Q: The target is a DUF2325 domain-containing protein from Bacillota: MSVVIIGGHDRMVCQYKQICRQHKCKVKVFTQMPSAFNKKIGTPDLVVLFTNTVSHKMVKCAVAEAKNKKIEIVRSHTSSQAALKEILEEKRR

The starting binder is a nanobody: EVQLVESGGGLVKPGGSLRLSCAASGFAVRDYRMFWFRQAPGKEREFVSAIRRSGILKYADSVKGRFTISRDNAKNSLYLQMNSLRAEDTAVYYCVTLIREGFIKNMYWGQGTLVTVSS

Predicted structure:
């Protein structure tokens, strides 16, 4: 399963990757909006959007891209490890 | 509008008990998996307990045998009975659910209720 994480704190990126690895997921993490963001999102199986740490522009782009490509998207205002773990476990069920 | 409002937190001595409540609105608690999470000062939020639509219960190892999750579908509420409380149970407790709204699944968290376990 491939996952794109949008948002969260830079200091948490390693932990997000470890959690995804433990759940046998490939992951890309974007804590800042890069150039060609819509293209870099690709076609993952899941988009996790942590809204507490991202701009409205980044949120709108991520939601539009996921909707346009019919990618499952989960939104959370909290970006904790606990939130990510539960989102991944919900997806597998 | 989805809302989760926790209550019942307070100060309690070690070995004591508290009952937390979560009043839900905008959805029926019977239809969704419901959770309790907690966050101790200076620590990461952690899973405490969950109840599935089916009624299947799950507990973190640290609270098994001491905490009991339940729901009341008529009152649209979630509960956490906490017995044999310890200092390490001191935390803000959050009611949580994950709800599909159109194309997006939204993870909703309440504001939290503070539980302090102190001599």
């Amino acid at each position: 399963m491939s996952v794109v994480i949008i948002g969260g704190h830079d200091r948490m990126v390693c932990q997000y990757k470890q959690i995804c690895r433990q759940h046998k997921c490939k992951v890309k993490v974007f804590t800042q909006m890069p150039s060609a963001f819509n293209k870099k999102i690709g076609t993952p199986d899941l988009v996790v959007l942590f809204t507490n740490t991202v701009s409205h522009k980044m949120v709108k782009c991520a939601v539009a891209e996921a909707k346009n490509k019919k990618i499952e998207i989960v939104r959370s205002h909290t970006s904790s490890q606990a939130a990510l773990k539960e989102i991944l476990e919900e997806k597998r069920r | 509008e989805v809302q989760l409002v926790e209550s019942g937190g307070g100060l309690v001595k070690p070995g004591g008990s508290l009952r937390l409540s979560c009043a839900a609105s905008g959805f029926a608690v019977r239809d969704y998996r419901m959770f309790w999470f907690r966050q101790a000062p200076g620590k990461e939020r952690e899973f405490v307990s969950a109840i599935r639509r089916s009624g299947i219960l799950k507990y973190a190892d640290s609270v098994k045998g001491r905490f009991t999750i339940s729901r009341d579908n008529a009152k649209n509420s979630l509960y956490l009975q906490m017995n044999s409380l310890r200092a390490e149970d001191t935390a803000v407790y959050y009611c949580v659910t994950l709800i599909r709204e159109g194309f997006i699944k939204n993870m909703y968290w309440g504001q939290g209720t503070l539980v302090t376990v102190s001599s």

With each chain numbered sequentially, how does it sit?

A: Its CDR3 pairs backbone to backbone with the target strand at Ile73 and Arg75, while Arg33 in CDR1 reaches Glu86 and Glu90 on a target helix. All structures and binding changes here are computed from modelled interfaces, not measured.

Q: Binder Arg33 forms salt bridges with both glutamates. What does R33Y do?

A: It is predicted to be tolerated, with no gain, so the parent sequence, the best so far, stays. Tyr33 rests against target Glu90, and binder Met107 loses contact with Glu86. Those bridges seem dispensable.

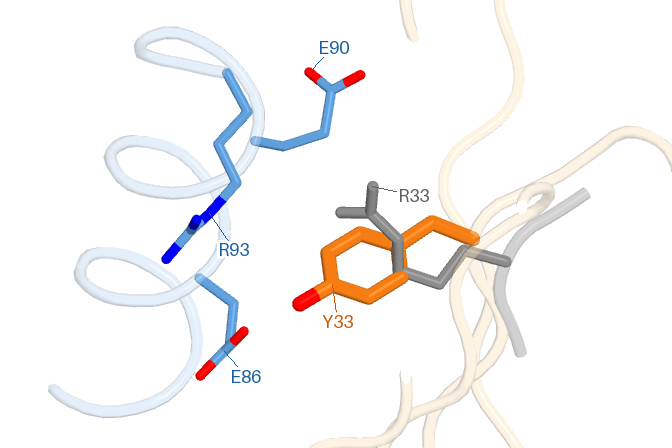
R33Y near Glu86, Glu90 and Arg93, with the old side chain gray, the new one orange and target residues blue. Dashes in these pictures mark polar contacts in a single prediction; the text counts only contacts that most of the models share.

Q: And R33E/M107A? In CDR3, Met107 shares a backbone hydrogen bond with target Arg75 and touches Ser76, Ala83, Glu86 and Ile87.

A: This variant is predicted to be severely damaging, and cannot be placed reliably. Charge repulsion and lost packing are both plausible, but their effects cannot be separated.

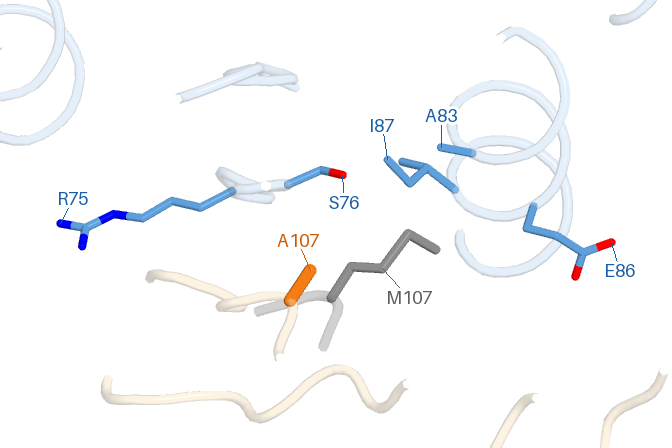
M107A beside target Arg75, Ser76, Ala83, Glu86 and Ile87.

Q: Phe35 in CDR1 lies against target Glu86. What about F35R?

A: The swap is predicted to be advantageous and enters the parent sequence. Arg35 keeps that contact and forms salt bridges with Glu86 and Glu90. Matching this acidic patch apparently outweighs two losses: binder Arg33's bridge to Glu90 and binder Trp109's contact with target Thr78.

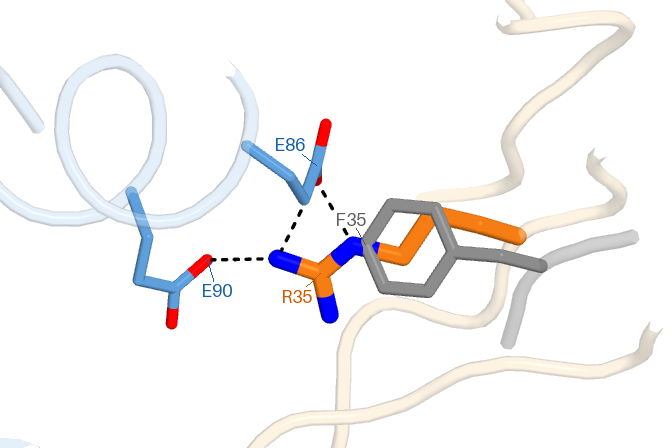
F35R beside target Glu86 and Glu90.

Q: What of A28T/R35F? Ala28 in CDR1 has no steady contact, while Arg35 holds both glutamates.

A: Together they are predicted to be damaging. Thr28 makes no lasting contact, and Phe35 merely touches Glu86. Losing Arg35's bridges is the likely cause, even though binder Arg33 regains Glu90.

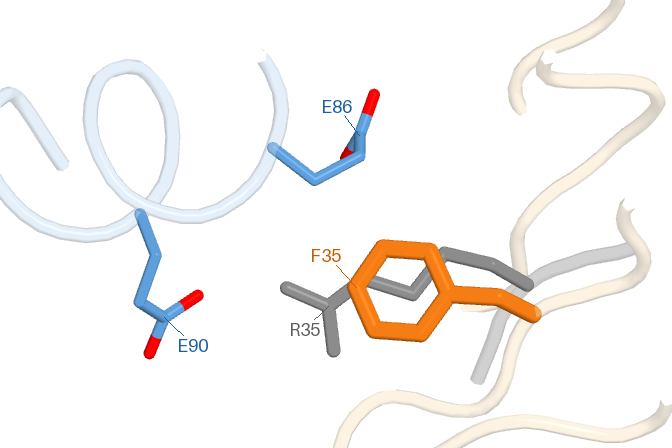
R35F with target Glu86 and Glu90.

Q: Phe103 in CDR3 nestles against target Ala66, Lys67, Lys70 and Ile73. How does F103A fare?

A: It is predicted to be damaging. Ala103 reaches only Lys67, although binder Lys105 gains a bridge to target Glu90. A methyl group probably covers too little of the surface that the ring occupies.

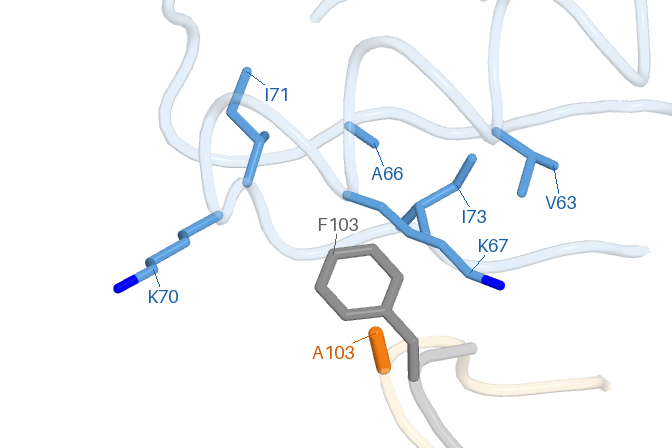
F103A among target Ala66, Lys67, Lys70 and Ile73.

Q: And R33N/F103L, changing that ring along with binder Arg33, which now bridges only to Glu86?

A: The pair is predicted to be damaging. Asn33 hydrogen-bonds to target Glu90, and Leu103 touches only Lys67. Reduced packing would fit the alanine result, though either swap could contribute.

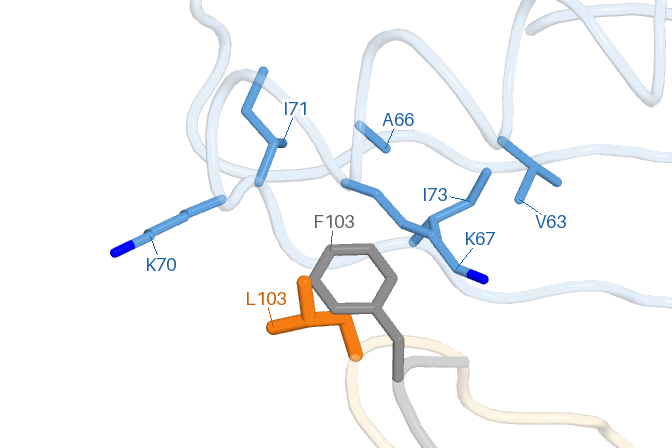
F103L among target Ala66, Lys67, Lys70 and Ile73.

Q: Leu98 in CDR3 leans on target Glu90. What happens with L98R?

A: That is predicted to be severely damaging, and no dependable arrangement emerges. Despite the nearby glutamates, a charged group may be hard to accommodate beside target Val74 and Ile87.

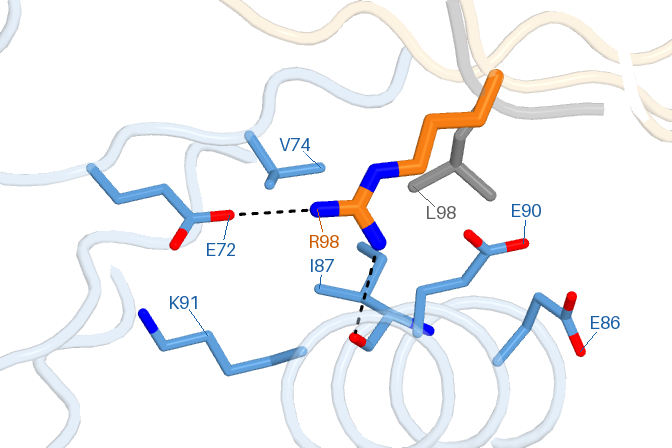
L98R near target Val74, Glu86, Ile87 and Glu90.

Q: Arg100 in CDR3 only grazes target Glu72. What about R100K?

A: It is predicted to be tolerated, leaving the parent sequence unchanged. Lys100 has no steady partner, while binder Arg52 comes against target Arg93. Keeping the charge at a peripheral position probably disturbs little.

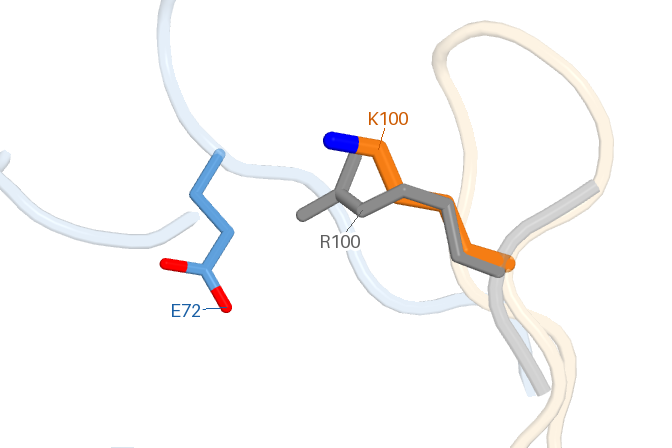
R100K near target Glu72.

Q: What does F103D do to the ring's contacts with target Ala66, Lys67, Lys70 and Ile73?

A: The swap is predicted to be severely damaging. Asp103 retains only Lys67 and forms no salt bridge. These lysines seem to offer their hydrocarbon stems as a packing surface, which suits a ring better than a short acid.

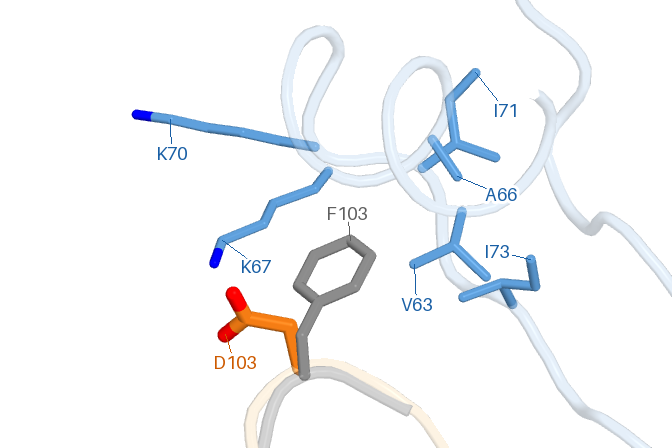
F103D among target Ala66, Lys67, Lys70 and Ile73.

Q: Lys105 in CDR3 bridges to target Glu72, touches Val74 and pairs with the backbone of Ile73 and Arg75. And K105N?

A: This variant is predicted to be damaging. Asn105 keeps the pairing and packing and adds a hydrogen bond to Ile73's backbone, but holds Glu72 by a hydrogen bond alone. Binder Arg100 takes over the bridge, coming close to the target's positive Lys91. The charge seems better placed at position 105.

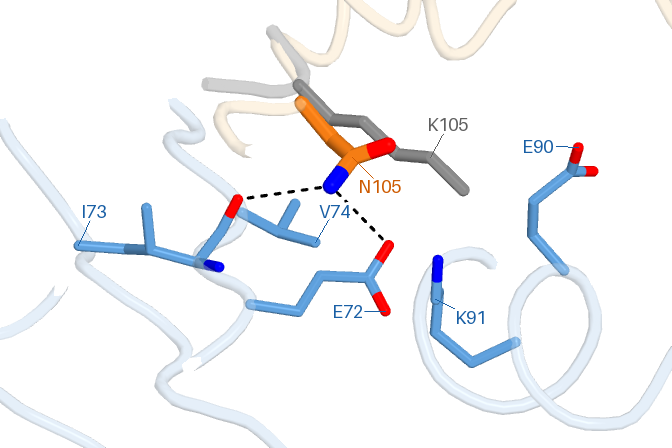
K105N beside target Glu72, Ile73, Val74 and Lys91.

Q: How about N106Y/M107W? Binder Asn106 touches and hydrogen-bonds to target Arg75, and Met107 lies between the target's strand and helix.

A: The combination is predicted to be severely damaging, with no trustworthy placement. Two bulky rings may crowd the strand pairing, but neither can be blamed individually.

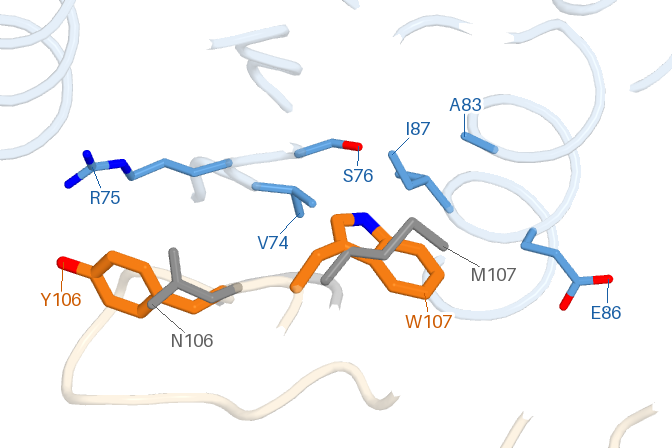
N106Y/M107W near target Arg75, Ser76, Ala83 and Ile87.

Q: What about L98F, where the binder's leucine touches target Glu90?

A: It is predicted to be advantageous, and joins Arg35 in the parent sequence. Phe98 contacts target Val74, Glu86, Ile87 and Glu90, and binder Lys105 gains a bridge to Glu90. The ring probably fills the space between strand and helix without burying a charge, as arginine might.

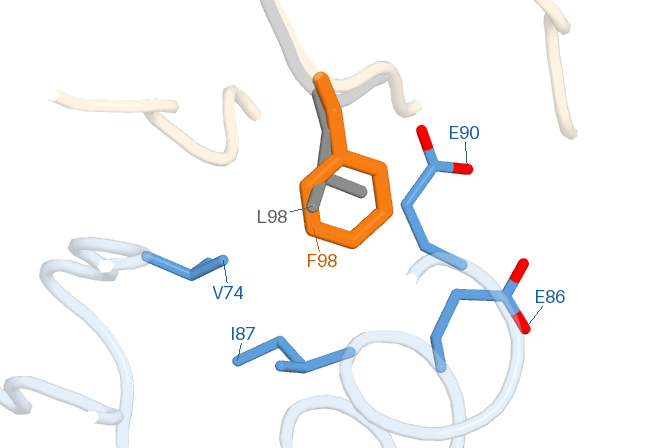
L98F among target Val74, Glu86, Ile87 and Glu90.

Q: Arg52 in CDR2 sits near another positive charge, target Arg93. What does R52L do?

A: The swap is predicted to be tolerated, and is not carried forward. Leu52 has no persistent contact, so the repulsion it removes is probably minor.

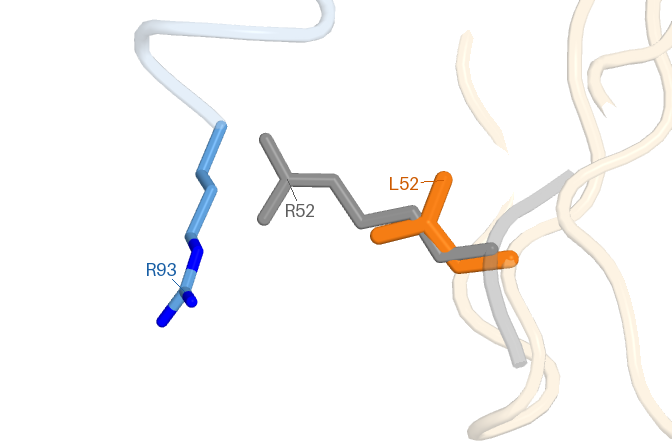
R52L near target Arg93.

Q: And Y32H/I99V? Neither Tyr32 in CDR1 nor Ile99 in CDR3 steadily touches the target.

A: This pair is predicted to be advantageous, and both enter the parent sequence. His32 and Val99 make no steady contacts either, so the interface does not explain the gain or show which swap matters.

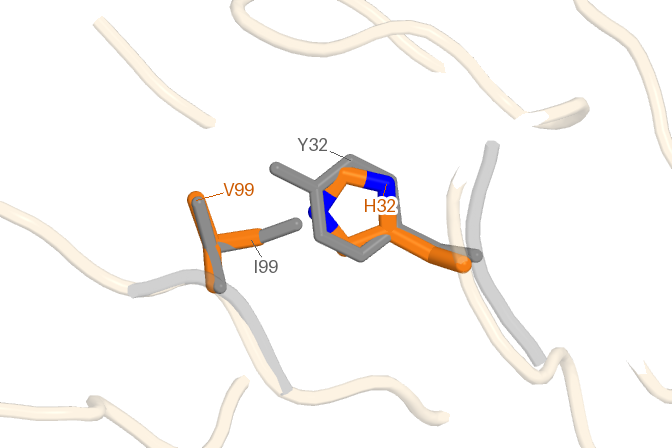
Y32H/I99V, with no target residue close enough to draw.

Q: What of R35F/S54D? Binder Arg35 bridges to Glu86 and Glu90, and Ser54 in CDR2 has no regular partner.

A: The variant is predicted to be severely damaging. Phe35 touches Glu86 without either bridge, though binder Arg33 gains one to Glu86. Asp54 makes no steady contact. The lost bridges probably matter, but the added acid may contribute too.

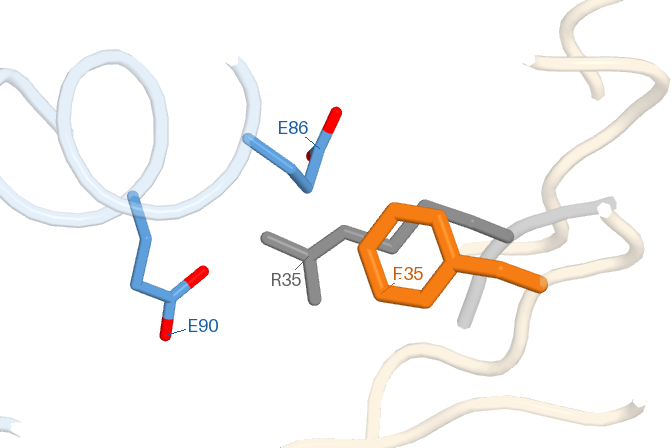
R35F beside target Glu86 and Glu90.

Q: And R35H, replacing the same bridging arginine?

A: It is predicted to be damaging. His35 touches and hydrogen-bonds to target Glu86 but misses Glu90. Histidine is probably too short and too seldom charged to hold both.

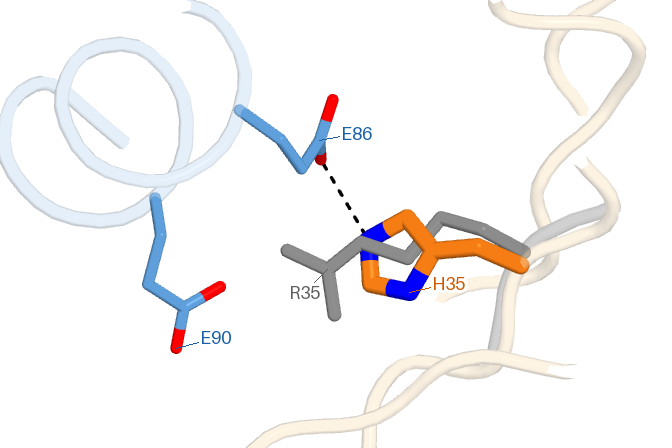
R35H beside target Glu86 and Glu90.

Q: Which design comes out best?

A: The one carrying Y32H/F35R/L98F/I99V, predicted to be far better than the start: EVQLVESGGGLVKPGGSLRLSCAASGFAVRDHRMRWFRQAPGKEREFVSAIRRSGILKYADSVKGRFTISRDNAKNSLYLQMNSLRAEDTAVYYCVTFVREGFIKNMYWGQGTLVTVSS

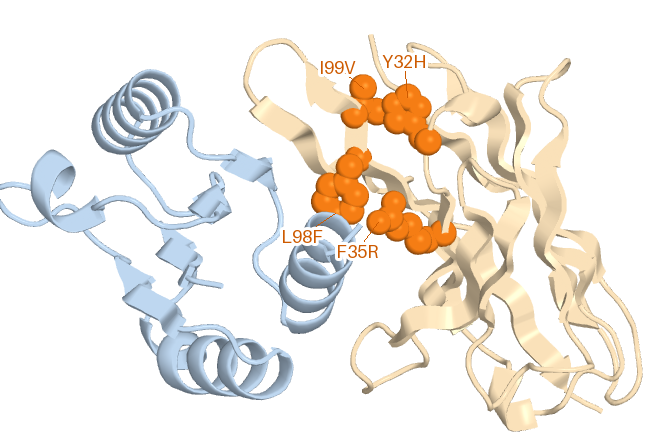
The final complex, with the target pale blue, the binder pale orange and side chains that differ from the start as orange spheres.

Q: What does this target want from a binder?

A: The predictions favor arginine at binder position 35 for target Glu86 and Glu90, and phenylalanines at 98 and 103 for broad packing. They also favor a CDR3 paired with the target strand, with lysine at 105. Binder Asn106 and Met107 look worth keeping, and His32 with Val99 helps, though that evidence comes only from double swaps. Positions 33, 52 and 100 allow some change. The things to avoid are losing the charge at 35 or 105, arginine at 98, small or acidic side chains at 103, and bulky rings at 106 and 107 together.